The starting design is a nanobody (VHH) of 119 residues, modelled against the tetrapod protein TINCR ubiquitin domain containing, of which the sequence used here may represent a single domain. It lies across several strands of the target and the loops beside them. All structures and effects described here come from computational prediction, not measurement, and real binding may differ.

Target sequence: METLRRSLSRWKRYHIEVHLQEEDRLLPLTVRPTDTVSDLRAQLVRQGVTSWKKTFYYNAKQLADHETVRDVNIQNGSVLLLVGDP

Starting binder sequence: EVQLVESGGGLVKPGGSLRLSCAASGFTFSKAFMFWFRQAPGKEREFVSAISSSGRTIYADSVKGRFTISRDNAKNSLYLQMNSLRAEDTAVYYCVTLLYLGGKYDFYWGQGTLVTVSS

This is the structural model for those sequences.
Amino acid sequence: METLRRSLSRWKRYHIEVHLQEEDRLLPLTVRPTDTVSDLRAQLVRQGVTSWKKTFYYNAKQLADHETVRDVNIQNGSVLLLVGDP
Amino acid sequence: EVQLVESGGGLVKPGGSLRLSCAASGFTFSKAFMFWFRQAPGKEREFVSAISSSGRTIYADSVKGRFTISRDNAKNSLYLQMNSLRAEDTAVYYCVTLLYLGGKYDFYWGQGTLVTVSS
């Protein structure tokens, strides 16, 4: 049961990268279409990245915290940019 | 004032090559994250490639292995070498950057250069 559910979750999960502009490095994330941008922030914080005052950009648009991965059309292989105040 | 001026577009046969250039001014180019986007007729704009200030590159899956982004900070110039061109690469190609000006981040776009891939 768990192995089957994990297999099905792989088909519904996206492997993305977040470019941390200040550090000039890419950080991999695994996300679901229903995750919000706020959920992505929480993942980064758990990995030791200060993200709560920083802004996500994808496809030349600023992302709002309430929008989901599906809302903004993030897909497997997508690269997001995380930008802090200068 | 921020200016991004693309050049190098044209008509090319499938399998051919083109090199796009973008001349940048009005900001510190060497510190900027630079992008190429494209928009085919009747379609939404789409990401093509990006290069960080340190030279780390990112490509859309559709162009990996065929396109190469590069930059020359001494010339304030961004480049896109496009090889093995296909009909679906036909689009207006835009040089783009994200800058903090006027108290906020905004995207700045060039005028675009047309690439047509046709026999």
């Amino acid at each position: 049961m768990e192995t089957l559910r994990r297999s099905l979750s792989r088909w519904k999960r996206y492997h993305i990268e977040v470019h941390l502009q200040e550090e000039d490095r890419l950080l991999p994330l695994t996300v679901r279409p229903t995750d919000t941008v706020s959920d992505l922030r929480a993942q980064l914080v758990r990995q030791g990245v200060t993200s709560w005052k920083k802004t996500f950009y994808y496809n030349a648009k600023q992302l709002a915290d309430h929008e989901t991965v599906r809302d903004v059309n993030i897909q497997n292989g997508s690269v997001l940019l995380l930008v802090g105040d200068p | 004032e921020v200016q991004l001026v693309e050049s190098g577009g044209g008509l090319v046969k499938p399998g051919g090559s083109l090199r796009l250039s973008c001349a940048a001014s009005g900001f510190t180019f060497s510190k900027a994250f630079m992008f190429w986007f494209r928009q085919a007729p009747g379609k939404e704009r789409e990401f093509v490639s990006a290069i960080s200030s340190s030279g780390r590159t990112i490509y859309a899956d559709s162009v990996k292995g065929r396109f190469t982004i590069s930059r020359d900070n001494a010339k304030n110039s961004l480049y896109l070498q496009m090889n093995s061109l296909r009909a679906e690469d036909t689009a207006v190609y835009y040089c783009v950057t994200l800058l903090y000006l006027g108290g906020k981040y905004d995207f700045y776009w060039g005028q675009g250069t047309l690439v047509t891939v046709s026999s």

Residues are numbered sequentially along each chain, not by an antibody scheme. In CDR1, the binder's F33 rests against target H19 and L81. In CDR2, S52 and S54 hydrogen-bond to target D24, while R56 and I58 lie against target L26 and V79, respectively. In CDR3, L98 meets target Y57, Y100 meets P86, and F107 covers Y57 and A60. Y105, in the same loop, touches target V83 and P86 and hydrogen-bonds to the backbone of G84. The framework adds F37, against target N59 and A60, and W109, against A60. Each design is compared with the baseline, meaning the best design so far, which at first is this one.

Predicted engagement of the target wanes sharply with S52D. The CDR2 serine hydrogen-bonds to target D24, whereas the variant cannot be placed with confidence. Aspartate probably removes a hydrogen-bond donor and sets one negative charge beside another, and the baseline keeps serine.

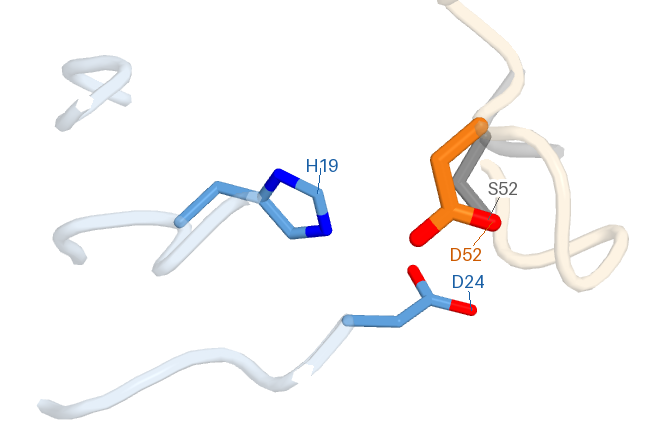
S52D is laid onto the baseline pose near target H19 and D24, with the old side chain gray, the new one orange and target residues blue. These views use one predicted model apiece and draw its polar contacts as dashes; the text goes by what most predictions agree on, which may be fewer bonds.

Expected affinity after Y100Q stands below that of the baseline. The CDR3 tyrosine rests on target P86, and no reliable pose emerges for the glutamine variant. A polar amide may be a poorer partner for the nonpolar proline ring.

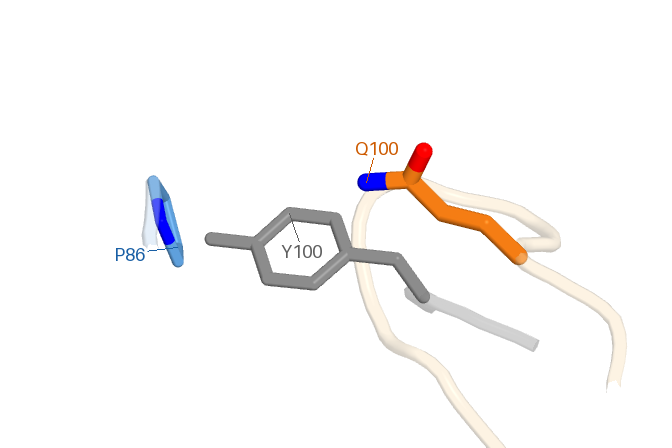
Y100Q is shown beside target P86.

With Y100M, predicted binding suffers. Methionine offers a nonpolar surface in place of the ring that meets target P86, but its contacts are uncertain. Hydrophobicity alone appears insufficient here, perhaps because a long, flexible chain is costly to hold in place.

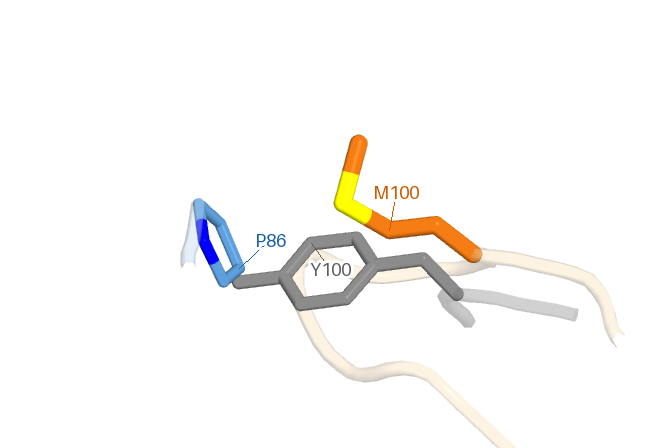
Y100M is shown beside target P86.

For the modelled complex, Y105D is an affinity-reducing change. It removes the CDR3 ring that spans target V83 and P86, and it leaves no trustworthy pose. A short carboxylate would cover that surface poorly and might also be repelled by target D85.

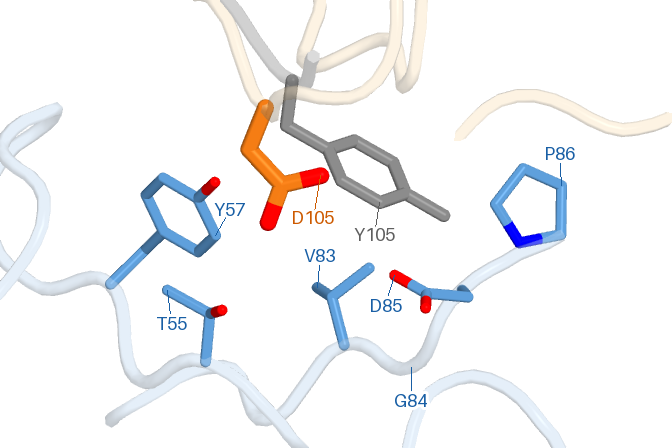
Y105D is laid onto the baseline pose among target T55, Y57, V83, G84, D85 and P86.

Following F107Y, the nanobody is expected to bind more weakly. The CDR3 phenylalanine lies against target Y57 and A60, and the replacement adds only a hydroxyl. The variant's placement is uncertain, but the site may lack either room or a hydrogen-bond partner for that group.

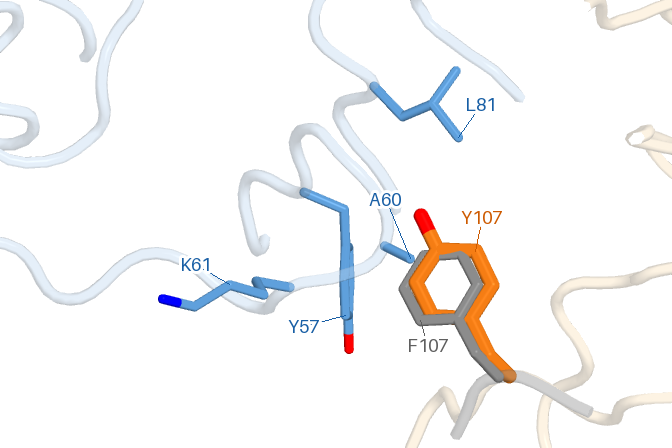
F107Y appears with target Y57, A60, K61 and L81.

Computed affinity following Y105I turns out lower. Isoleucine could in principle suit target V83, but its side chain is shorter than tyrosine's and cannot hydrogen-bond to the G84 backbone. Without a dependable pose, this explanation remains an inference.

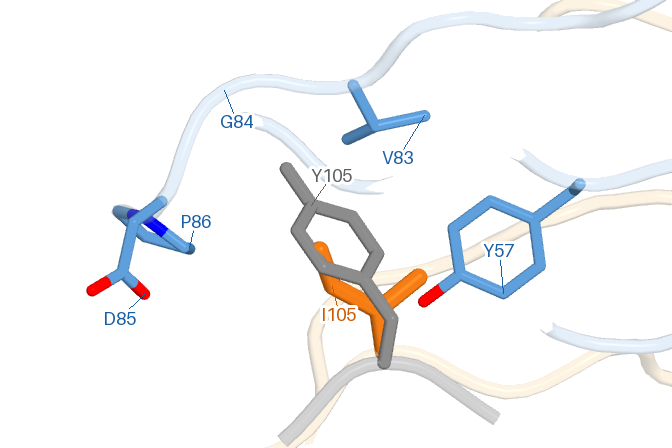
Y105I appears with target Y57, V83, G84, D85 and P86.

Modelled engagement of the target persists essentially unchanged with I58T. In CDR2, threonine keeps isoleucine's contact with target V79 and also touches L26, while binder Y105 loses its hydrogen bond to target G84. The position seems to accept a smaller, more polar side chain, but with no clear gain the baseline retains isoleucine.

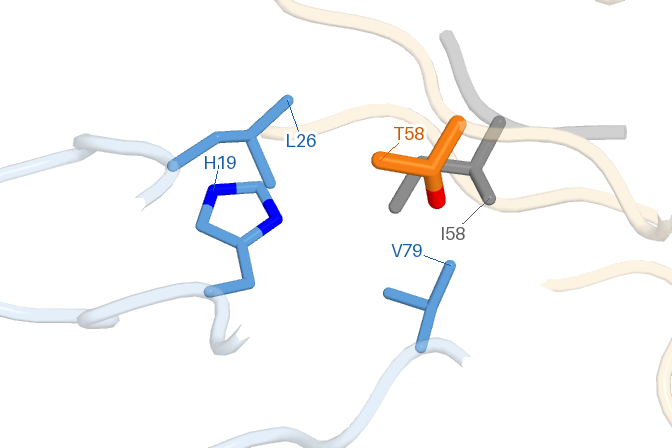
I58T is drawn with target H19, L26 and V79.

Predicted affinity after F107H stands far below that of the baseline. Histidine keeps a flat ring where phenylalanine meets target Y57 and A60, but it is smaller and more polar. Its contacts cannot be assigned reliably, although the result suggests that this patch needs a nonpolar surface as well as a ring shape.

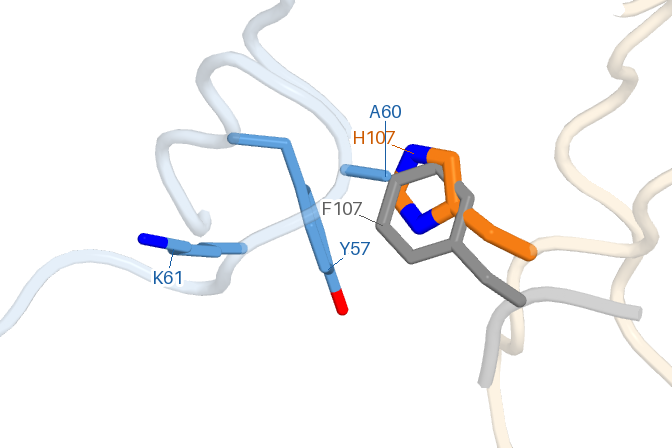
F107H is drawn with target Y57, A60 and K61.

In the case of F107E, computed binding suffers severely. The ring against target Y57 and A60 is gone, and no convincing pose is found. Burying a carboxylate there would probably cost more in lost hydration than the nearby target K61 could repay.

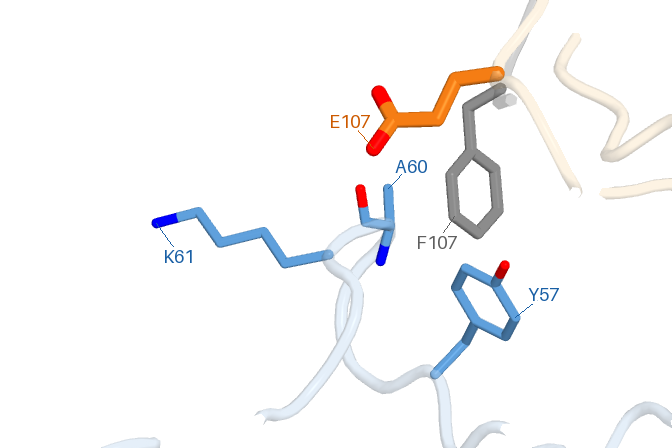
F107E is laid onto the baseline pose near target Y57, A60 and K61.

Y105L is predicted to be an affinity-reducing change for the complex. Like isoleucine, leucine has no side-chain group to replace tyrosine's hydrogen bond to target G84, and its placement is similarly doubtful. Together, the two designs suggest that aliphatic bulk near target V83 and P86 is not enough.

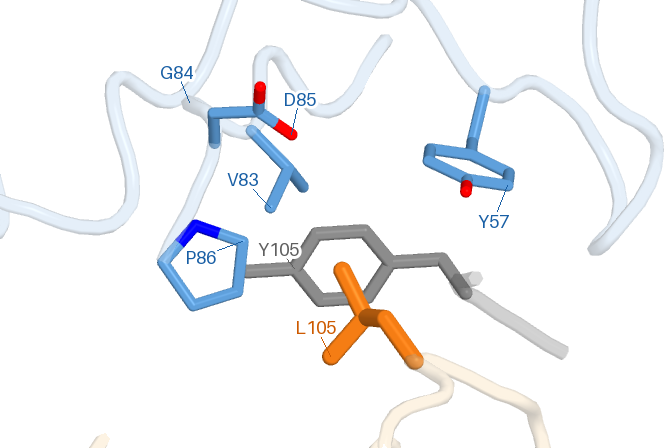
Y105L is shown among target Y57, V83, G84, D85 and P86.

Following Y100V, the nanobody is expected to bind about as strongly as before. Valine still rests on target P86, so a compact, rigid nonpolar group may serve where glutamine and methionine do not. Elsewhere, binder R56 gains packing and a salt bridge with target D24, and binder I58 reaches target H19. Against this, binder L98 leaves target Y57 and binder Y105 loses its bond to target G84. These shifts may cancel, and the baseline is unchanged.

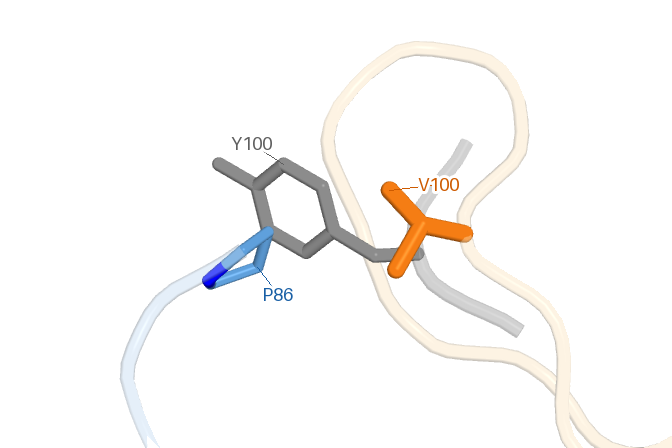
Y100V is shown beside target P86.

Predicted affinity following Y105R turns out much higher. Arginine preserves the contact with target V83 and the hydrogen bond to the G84 backbone, and it lies against Y57 instead of P86. In CDR2, binder R56 also gains a salt bridge with target D24. Arginine combines reach with hydrogen-bond donors, which the aspartate, isoleucine and leucine side chains do not, and its positive charge plausibly suits the neighbourhood of target D85. This design becomes the baseline.

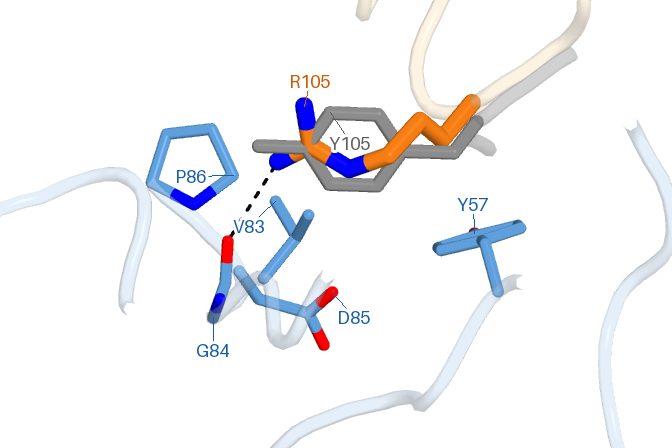
Y105R is shown among target Y57, V83, G84, D85 and P86.

Engagement of the target by the I58H variant remains about the same in the prediction. Histidine keeps the contact with target V79, adds one with L26 and hydrogen-bonds to H19. The extra interactions may only repay the cost of taking a polar ring out of water, and the replacement is not carried forward.

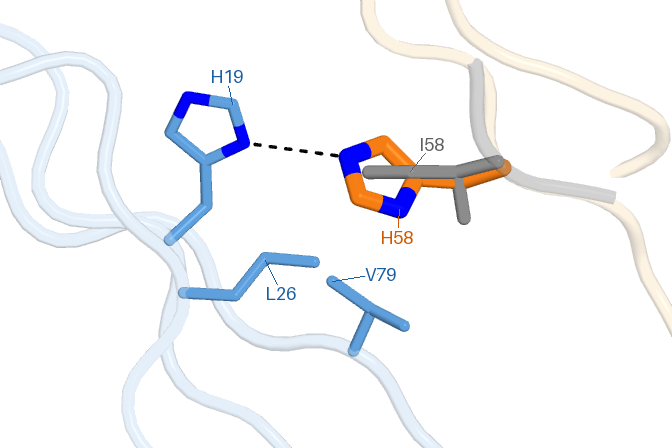
I58H appears with target H19, L26 and V79.

Modelled affinity after L98F falls far below that of the baseline. The CDR3 leucine touches target Y57, whereas phenylalanine reaches Q21 and V83 as well. Binder F35, F47 and I58 also gain contacts with target L81, V79 and H19, respectively, but binder R105 loses its contact with target Y57. The larger ring may crowd the arginine, although the contacts do not readily explain so large a decline. Leucine is retained.

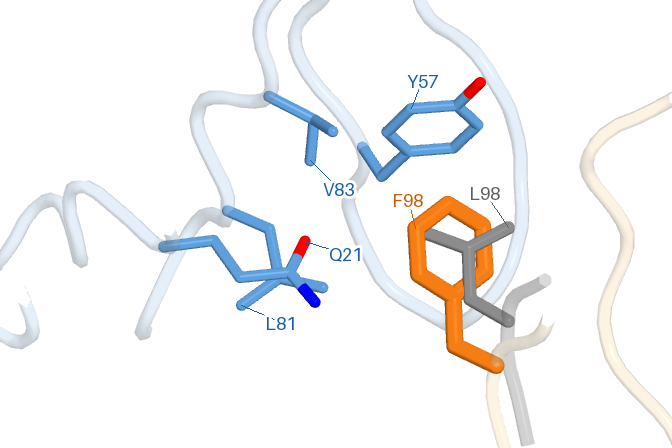
L98F appears with target Q21, Y57, L81 and V83.

With S54R, predicted binding improves. The CDR2 serine's hydrogen bond to target D24 gives way to arginine lying against the same residue, and binder I58 gains a contact with target H19. No salt bridge is seen for the new arginine, but its charge may complement the acidic run of target E22, E23 and D24. The baseline is now S54R+Y105R.

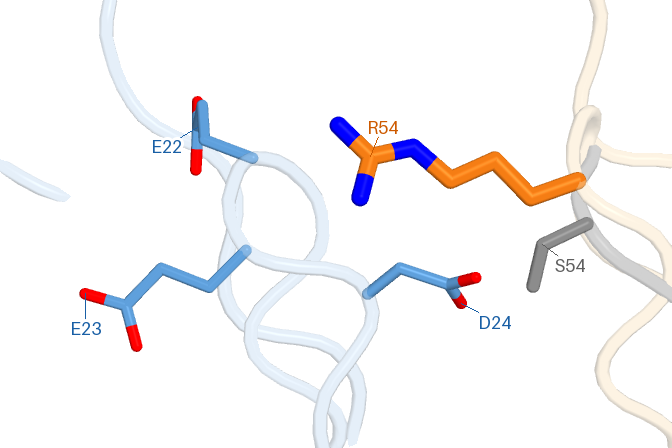
S54R is drawn with target E22, E23 and D24.

For the modelled complex, F33L is an affinity-enhancing change. In the current baseline, the CDR1 phenylalanine touches target H19, Q21 and L81. Leucine keeps H19 and L81 but gives up Q21, while binder framework residue F47 comes against target V79. The smaller side chain may let the nanobody settle more comfortably onto the strands, and F33L joins the baseline.

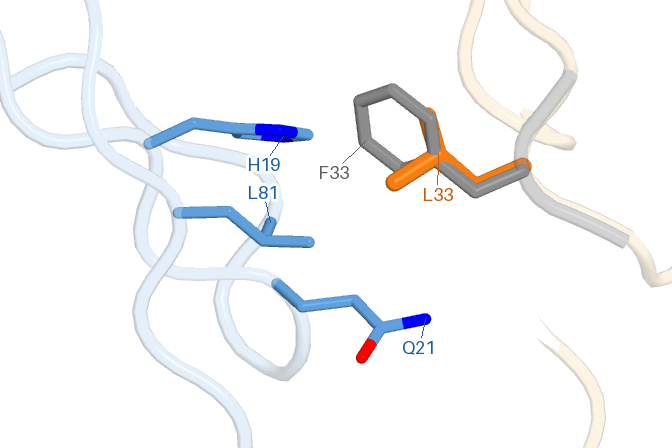
F33L is drawn with target H19, Q21 and L81.

Following R54Q, the nanobody is predicted to bind about as strongly as the baseline. Glutamine lies against target D24 as arginine does, and binder R45 gains a backbone hydrogen bond to target N59. Since a neutral residue does as well, the advantage over serine may owe more to a long polar side chain than to charge. The baseline keeps arginine.

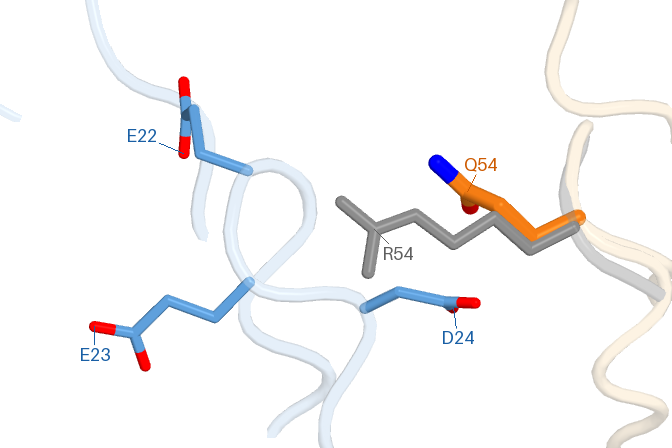
R54Q is shown near target E22, E23 and D24.

Computed affinity following F107E, now made on the updated baseline, turns out much lower. Phenylalanine's contact with target Y57 and A60 again gives way to an uncertain pose. The gains elsewhere apparently cannot offset a charge on this nonpolar patch, so phenylalanine stays.

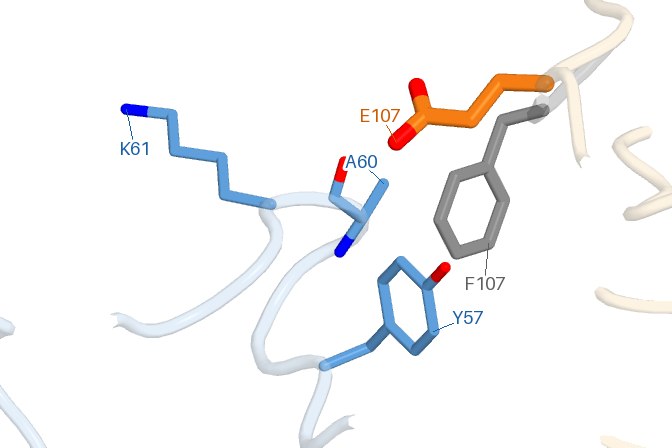
F107E is laid onto the updated baseline's pose beside target Y57, A60 and K61.

The best design of the series is F33L+S54R+Y105R, which has a confidently modelled interface and ranks far above the starting design in predicted binding.

Final binder sequence: EVQLVESGGGLVKPGGSLRLSCAASGFTFSKALMFWFRQAPGKEREFVSAISSRGRTIYADSVKGRFTISRDNAKNSLYLQMNSLRAEDTAVYYCVTLLYLGGKRDFYWGQGTLVTVSS

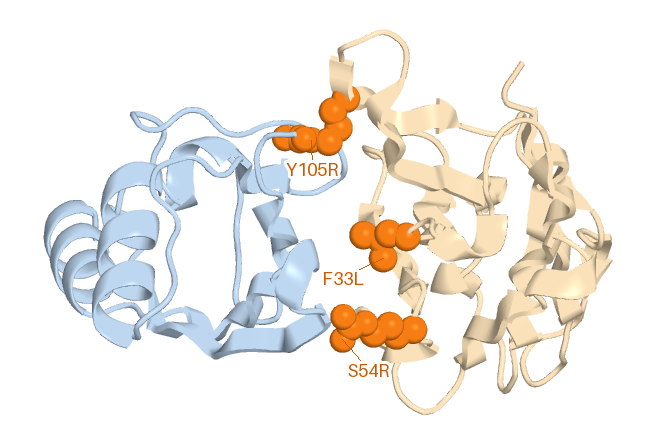
The whole final complex is shown with the target pale blue, the binder pale orange and the side chains that differ from the start as orange spheres.

The predictions favor a binder that covers the target's nonpolar surface closely and offers hydrogen-bond donors near its acidic residues. The largest gain comes from arginine at binder position 105, which in the final complex touches target V83, bonds to the G84 backbone and forms a salt bridge with D85. Around target D24, the favored arrangement is serine at 52 for its hydrogen bond and a long polar residue, arginine or glutamine, at 54. Binder R56 adds a salt bridge there, although no design varies it.

Among the packing positions, the predictions favor phenylalanine at 107 against target Y57 and A60, and leucine over phenylalanine at both 33 and 98. Position 100 accepts tyrosine or valine against target P86, and position 58 tolerates isoleucine, threonine or histidine against target V79. The replacements to avoid are acidic residues at 52, 105 and 107, more polar rings at 107, aliphatic residues at 105, and flexible glutamine or methionine at 100. Extra bulk at 98 is also disfavored, even when it brings more of the target into contact.